# Swapping residues in a nanobody against a Patescibacteria DRBM protein

An arginine on a helix sat at the heart of this site, with acidic neighbors along the helix and a lysine on a nearby strand. The target was a DRBM domain-containing protein from the Patescibacteria group, possibly just one domain of it, and the binder was a 119-residue nanobody. Every structure and binding effect described here was predicted by computer, not measured.

Target sequence: MDQKENGYRAAAKFILENVVCELPEIIEKKLYMDPKSRFQERAQEKESITPSYRVMEESGPDHDKKFVVGVYLGEELIAEGKGSSKQEAQKDAALRALENRGW

Starting nanobody: EVQLLESGGGLVQPGGSLRLSCAASGRTVSTFFLAWFRQAPGKERELVSEIGPLGGTKYADSVKGRFTISRDNSKNTLYLQMNSLKPEDTAVYYCNAERIRGGLHDDYWGQGTLVTVSS

This is the structural model for those sequences.
């Protein structure tokens, strides 16, 4: 009984010290997750839809391009983002879409 | 052609609040990305907050939770509600309107409004 209780307490302490101590690091890693990956995860979770991205506008010479990208769930335009590359504009659109949905 | 006119700046004590306005004229800015930038003496201009044509917002880390950007397209006006002001928020605040459409890049700036946070 006493050995069993001491083993349970040691196991519980081990779990708390080795699993719970890692929670802040895990939370921090999710905060650094790419906005496109975050929005896809939330959209699939909430609405079972994979987002799609469309280049809406493009301007400037090849060495100084500006893009506007729209992010869609089905046919609904959720947000527009901008950037100096298509990928940057997609990330910007995803970030703004997360804000628009409160996700 | 777009003209941007900021207002609402002034002197306020730490912990206080101010609301900045930026009135746009010349054309509607409903399809523009609208932003507030600020520049403190001796420092480079930095983005404070931006709001897209569909309402998506972005904030500098230093102002998250204290500042709220908004737009009213019916009044052609951009706002910045600044709460819990700190001396570090002292700067000239500039309104910006940007649009990329039809192969053109439109980028307009106001003349700025001074915000001073001091005892």
């Amino acid at each position: 009984m006493d050995q069993k209780e001491n083993g349970y307490r040691a196991a519980a302490k081990f779990i708390l010290e080795n699993v719970v101590c890692e929670l802040p690091e895990i939370i921090e890693k999710k905060l650094y997750m790419d906005p496109k990956s975050r929005f896809q995860e939330r959209a699939q979770e909430k609405e079972s839809i994979t987002p799609s991205y469309r280049v809406m506008e493009e301007s400037g010479p090849d060495h100084d391009k500006k893009f506007v990208v729209g992010v869609y769930l089905g046919e609904e335009l959720i947000a527009e983002g901008k950037g100096s590359s298509k990928q940057e504009a997609q990330k910007d659109a995803a970030l703004r879409a997360l804000e628009n949905r409160g996700w | 052609e777009v003209q941007l006119l900021e207002s609402g700046g002034g002197l306020v004590q730490p912990g206080g609040s101010l609301r900045l306005s930026c009135a746009a004229s010349g054309r509607t800015v409903s399809t523009f990305f609208l932003a507030w930038f600020r520049q403190a003496p001796g420092k480079e201009r930095e983005l404070v907050s931006e709001i897209g044509p569909l309402g998506g917002t972005k904030y500098a880390d230093s102002v998250k939770g204290r500042f709220t950007i908004s737009r009213d397209n019916s009044k052609n006006t951009l706002y910045l509600q600044m709460n819990s002001l700190k001396p570090e928020d002292t700067a000239v605040y500039y309104c910006n309107a940007e649009r990329i459409r039809g192969g053109l890049h439109d980028d307009y700036w106001g003349q700025g409004t001074l915000v001073t946070v001091s005892s």

Numbering runs sequentially along each chain, not by an antibody scheme. At the start, the nanobody's CDR1 residue Phe33 lay against that arginine, target Arg96, and the strand from Glu80 to Lys82. CDR2 met the helix, while CDR3 reached across the strands toward target Glu57 and Ser59. Each variant was built on the best design so far and compared with it.

## Proline in place of Gly55, lysine in place of Thr57, aspartate in place of Gly102

Together these three swaps gave a higher predicted affinity, and the variant became the best design so far. In CDR2, Pro55 only grazed target Asn100, as glycine had. Lys57 traded threonine's hydrogen bond to target Glu99 for packing against it, plausibly helped by their opposite charges. In CDR3, Asp102 kept the backbone hydrogen bond to target Glu57 despite bringing like charges together. No single swap could be credited.

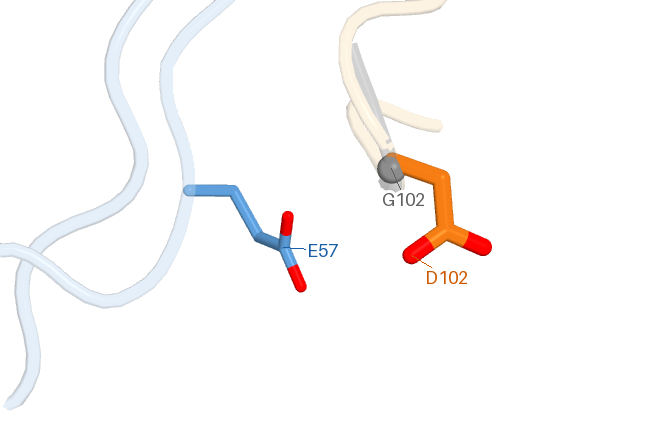
Aspartate in place of Gly102 near target Glu57, with the old residue gray, the new one orange and the target blue. In every panel, a dashed line is a polar contact in that particular model; the description keeps to bonds found in a majority of the models.

## Isoleucine in place of Leu54

This CDR2 swap was predicted to be tolerated, ranking about level, and was not kept. Both isomers packed against target Leu77, Ala79 and Glu80. The backbone hydrogen bond to target Asn100 disappeared, with little apparent cost.

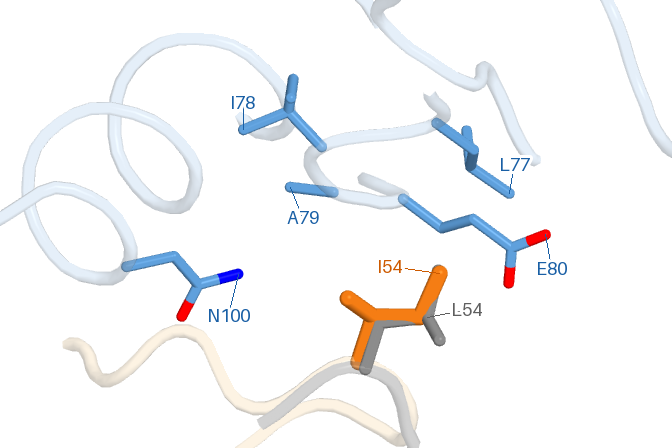
Isoleucine in place of Leu54, with target Leu77, Ala79, Glu80 and Asn100.

## Tyrosine in place of Glu98

The variant ranked far lower. Glu98 in CDR3 had formed a salt bridge with target Lys82, and with tyrosine there the nanobody could not be placed reliably. Lost charge or added bulk may have been responsible.

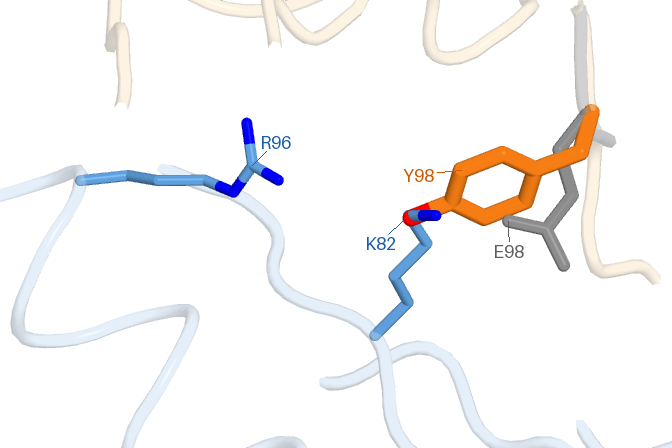
Tyrosine in place of Glu98, laid onto the earlier design's pose, with target Lys82 and Arg96.

## Aspartate in place of Glu50

Predicted affinity was higher, and this swap was carried forward. Glu50 in CDR2 had bridged target Lys82 and Arg96 but also sat close to the negative target Asp92. The shorter aspartate kept only the Arg96 bridge and avoided Asp92, so relief of repulsion may have outweighed the lost pairing. Nanobody Lys57 also gained a backbone hydrogen bond to target Glu99, and Ile100 gained packing against target Glu57.

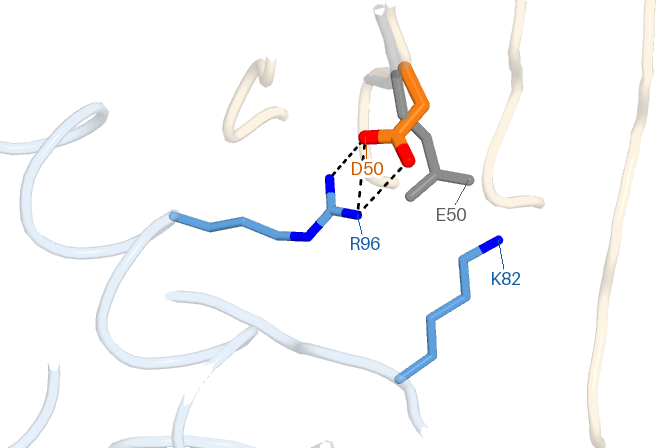
Aspartate in place of Glu50, with target Lys82 and Arg96.

## Alanine in place of Gly56, aspartate in place of Glu98, tyrosine in place of Ile100

This combination was predicted to be severely damaging, and no dependable complex emerged. Gly56 had made backbone hydrogen bonds to target Arg96 and Asn100, Glu98 had paired with target Lys82, and Ile100 had rested on target Glu57, Glu58, Lys66 and Val68. With three contact points changed at once, the cause was unresolved.

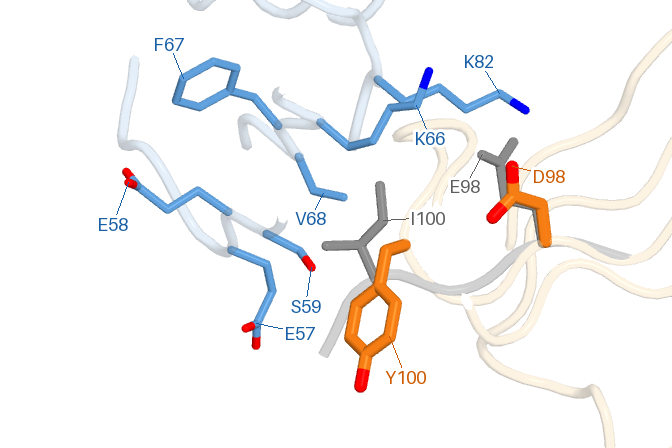
Tyrosine in place of Ile100 and aspartate in place of Glu98, laid onto the earlier design's pose, with target residues including Glu57, Lys66, Val68 and Lys82.

## Asparagine in place of Pro55, tyrosine in place of Gly103, glutamine in place of His105

The variant scored far below the best design so far. In CDR3, Gly103 had bonded to target Ser59 through the backbone and His105 had leaned on target Lys66, but neither replacement held a lasting contact. Asn55 remained peripheral, while its neighbors Gly56 and Lys57 lost hydrogen bonds to the helix. Both loops seemed to have loosened.

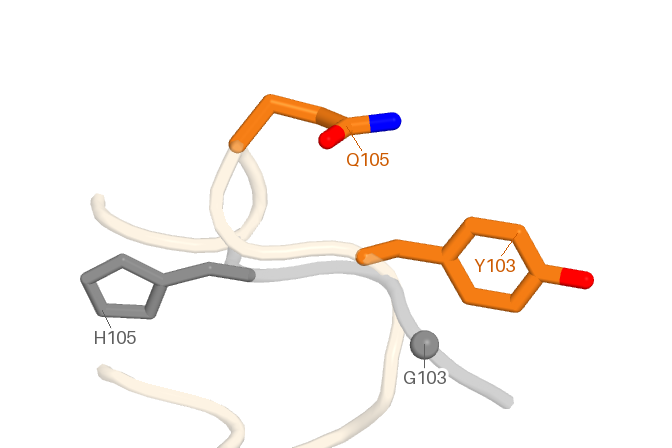
Tyrosine in place of Gly103 and glutamine in place of His105, with the old binder laid onto the new pose and no target residue close enough to draw.

## Serine in place of Lys57

The predicted effect was strongly negative. Lysine had packed against target Glu99 and bonded to it through the backbone, whereas serine hardly reached it. Nanobody Leu54 and Gly56 also lost their hydrogen bonds to target Asn100. The long, positive side chain probably helped seat CDR2 on the helix.

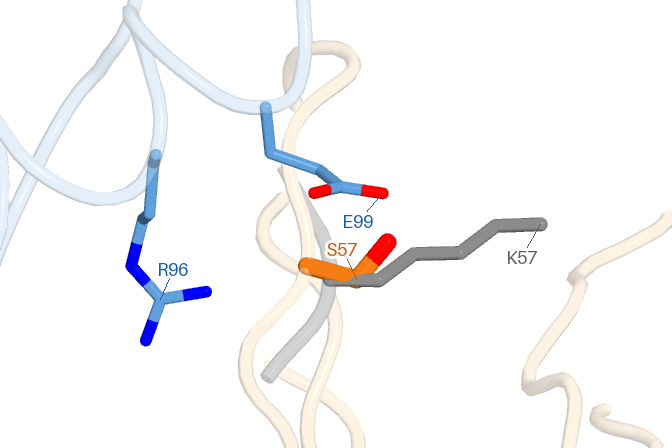
Serine in place of Lys57, with target Arg96 and Glu99.

## Glutamine in place of Glu98, proline in place of Ile100, glycine in place of His105

Predicted affinity was lower with these CDR3 swaps. Gln98 touched target Lys82 but could not form a salt bridge. Pro100 kept target Lys66 and Val68 while losing Glu57 and Glu58, and Gly105 gave up histidine's contact with Lys66. The loop's backbone hydrogen bonds to target Glu57 and Ser59 also vanished, so the cost may have been shared.

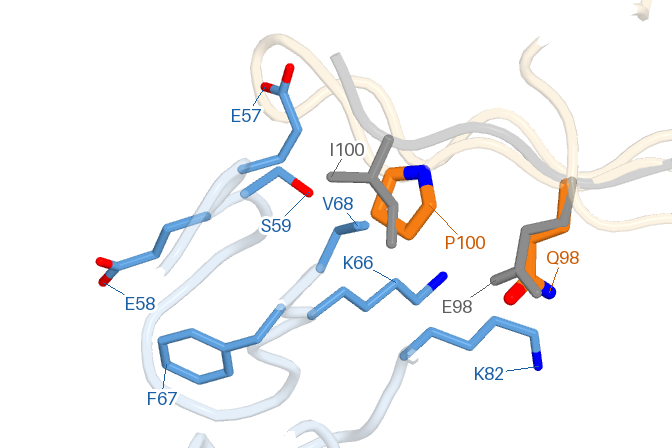
Proline in place of Ile100 and glutamine in place of Glu98, with target residues including Glu57, Lys66, Val68 and Lys82.

## Isoleucine in place of Leu54, methionine in place of Gly56, serine in place of Gly103

This variant ranked much lower and had no trustworthy pose. Isoleucine alone had been tolerated, so suspicion fell on replacing the glycines, whose backbones had bonded to target Arg96 and Asn100 (Gly56) and Ser59 (Gly103).

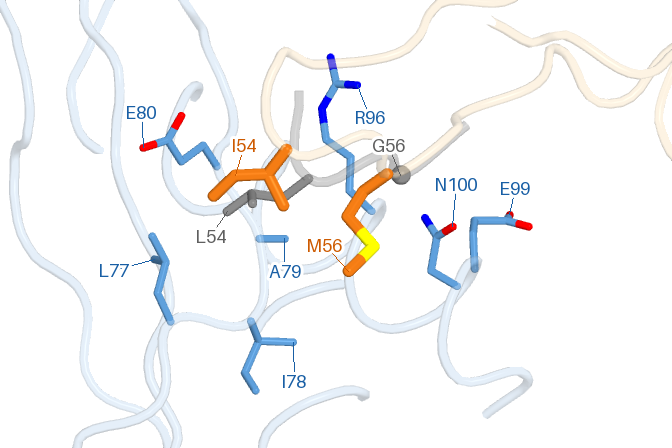
Isoleucine in place of Leu54 and methionine in place of Gly56, with target residues including Leu77, Ala79, Arg96 and Asn100.

## Glutamine in place of Gly52

The swap was predicted to be highly damaging, leaving the pose uncertain. Gly52 in CDR2 had only brushed target Arg96, so lost contacts did not explain the result. A side chain here may have crowded the interface or altered the loop.

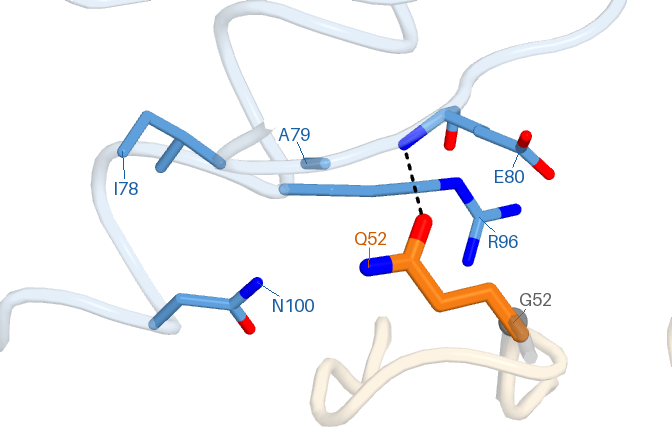
Glutamine in place of Gly52, with target residues including Glu80, Arg96 and Asn100.

## Lysine in place of Gly56

Predicted affinity was much lower. Lysine packed against target Ala79, Arg96 and Asn100, but of glycine's backbone hydrogen bonds it kept only the one to Arg96. Nanobody Leu54 lost its bond to target Asn100, and Lys57 switched its bond from target Glu99 to Asn100. The loop appeared to have shifted, and a new salt bridge from nanobody Lys64 to target Glu99 did not compensate.

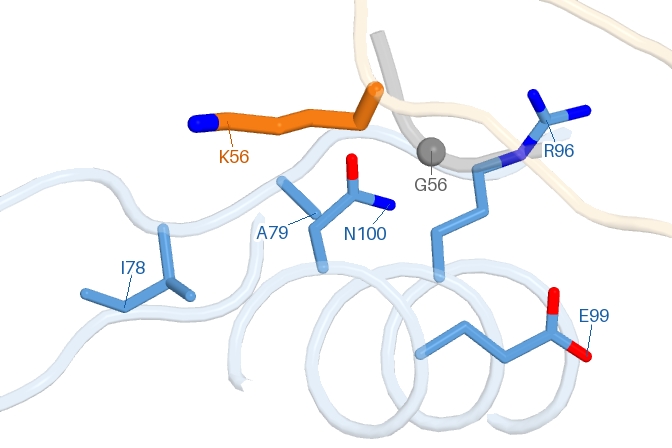
Lysine in place of Gly56, with target Ala79, Arg96, Glu99 and Asn100.

## Tyrosine in place of Ile51

The variant scored well below the best design so far, by a large margin. Either residue scarcely met target Arg96, so the effect was probably indirect, with the ring reshaping CDR2. Nanobody Leu54 and Lys57 lost their backbone hydrogen bonds to the helix, although Pro55 gained one.

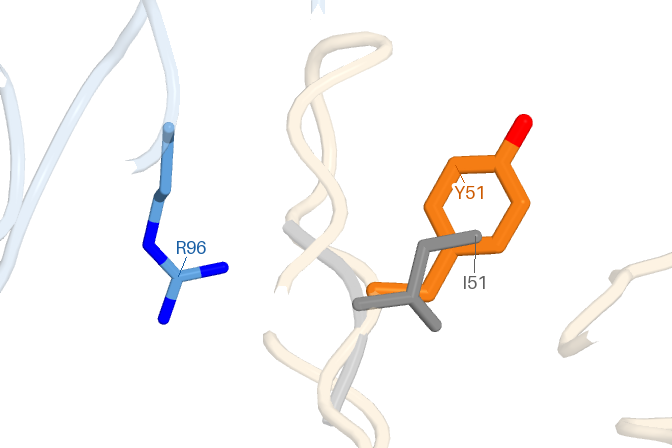
Tyrosine in place of Ile51, with target Arg96.

## Leucine in place of Gly56

Here the predicted effect was heavily negative. Leucine packed against target Ala79 and Asn100 but made neither of glycine's backbone hydrogen bonds, and nanobody Leu54 and Lys57 lost theirs too. Since an uncharged residue also fared badly, lysine's charge was unlikely to have been the whole problem.

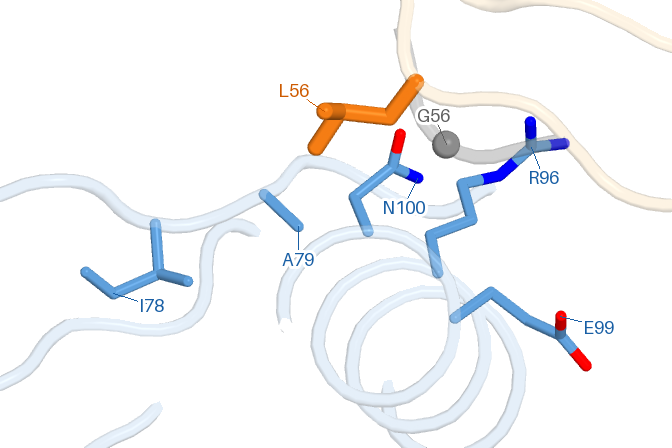
Leucine in place of Gly56, with target Ala79, Arg96, Glu99 and Asn100.

## Tyrosine in place of Gly52

This variant ranked lower. Where glycine had made almost no contact, tyrosine packed against target Glu80, Lys82, Asp92 and Arg96 and hydrogen-bonded to the last two. However, nanobody Phe33 lost its packing on target Glu80, Gly81 and Arg96. The new ring seemed to compete with the existing one, consistent with limited room here.

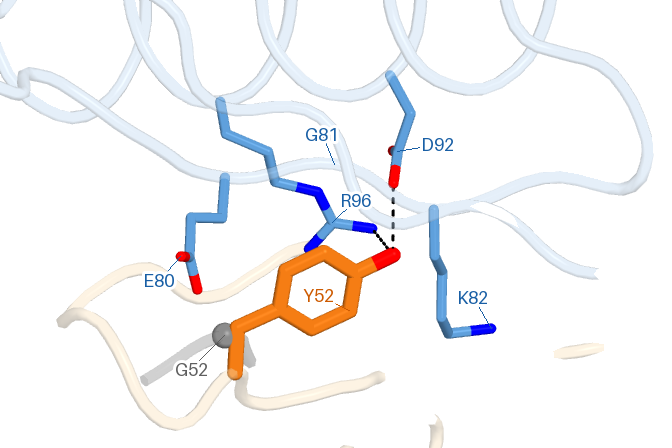
Tyrosine in place of Gly52, with target Glu80, Gly81, Lys82, Asp92 and Arg96.

## Histidine in place of Lys58

The swap was predicted to be damaging. Histidine kept this CDR2 position's packing against target Leu95 and Arg96 and hydrogen-bonded to Asp92 and Arg96, but lysine's salt bridge with Asp92 was gone. That bridge was apparently worth having a positive charge near Arg96.

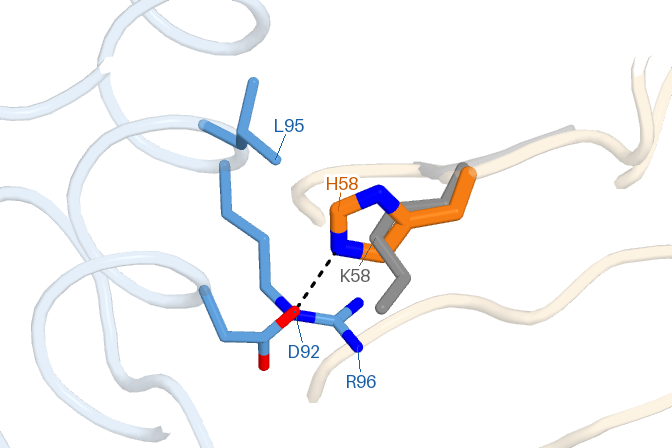
Histidine in place of Lys58, with target Asp92, Leu95 and Arg96.

## Serine in place of Gly56

Predicted affinity was far lower. Serine touched target Arg96, but glycine's backbone hydrogen bonds were lost, along with those of nanobody Leu54 and Lys57. With small, hydrophobic and charged replacements all ranking poorly, the position probably needed glycine's close approach or its backbone freedom.

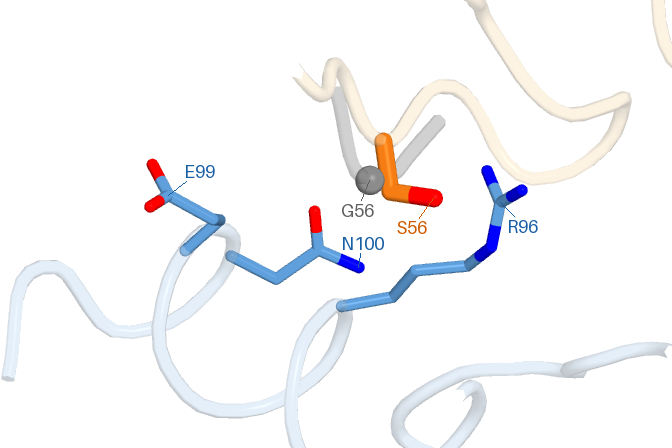
Serine in place of Gly56, with target Arg96, Glu99 and Asn100.

## Glycine in place of Pro55

Restoring the original residue was predicted to be advantageous, and it was kept. Both residues only skimmed target Arg96 and Asn100, so their contacts offered no explanation. A more flexible turn may have settled better against the helix. The result also suggested that the earlier three-swap gain had come from Lys57, Asp102 or both.

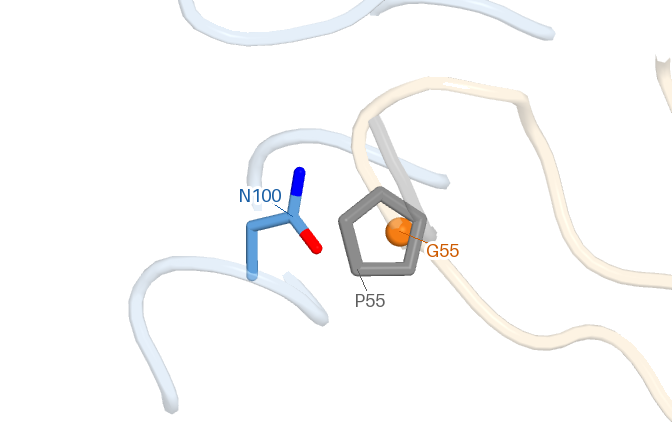
Glycine in place of Pro55, with target Asn100.

## The resulting design and what the target wanted

That variant was the best overall and ranked far higher than the start, with a confidently predicted interface. It carried aspartate in place of Glu50, lysine in place of Thr57 and aspartate in place of Gly102.

Final nanobody: EVQLLESGGGLVQPGGSLRLSCAASGRTVSTFFLAWFRQAPGKERELVSDIGPLGGKKYADSVKGRFTISRDNSKNTLYLQMNSLKPEDTAVYYCNAERIRDGLHDDYWGQGTLVTVSS

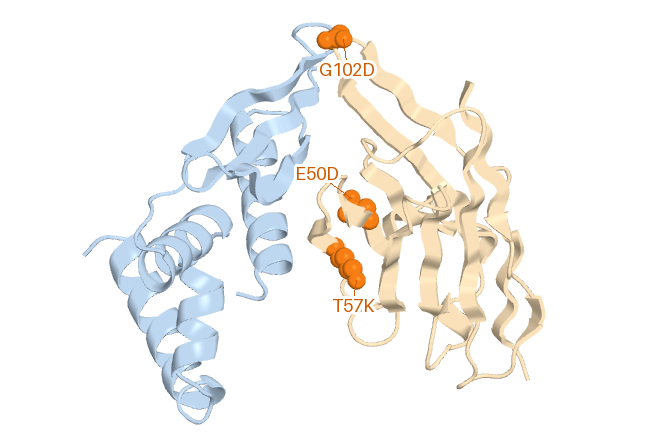
The whole final complex, with the target pale blue, the binder pale orange and side chains that differ from the start as orange spheres.

The predictions favored a CDR2 whose backbone lay close against target Arg96, Glu99 and Asn100, with glycine at nanobody positions 52, 55 and especially 56. Around it they favored matched charges: a short acid at 50 for target Arg96, lysine at 57 for target Glu99, lysine at 58 for target Asp92, and glutamate at 98 for target Lys82.

On the target's strands, the modelled interface rested on nanobody Phe33, leucine or isoleucine at 54, Ile100 and His105, plus backbone hydrogen bonds from Asp102 and Gly103. Apart from position 54, none of these was changed alone, so their requirements were less certain.

The predictions argued against side chains at 52 or 56, tyrosine at 51 or 98, and giving up either CDR2 lysine. Extra contacts did not pay when they displaced Phe33 or came at the expense of CDR2's backbone hydrogen bonds.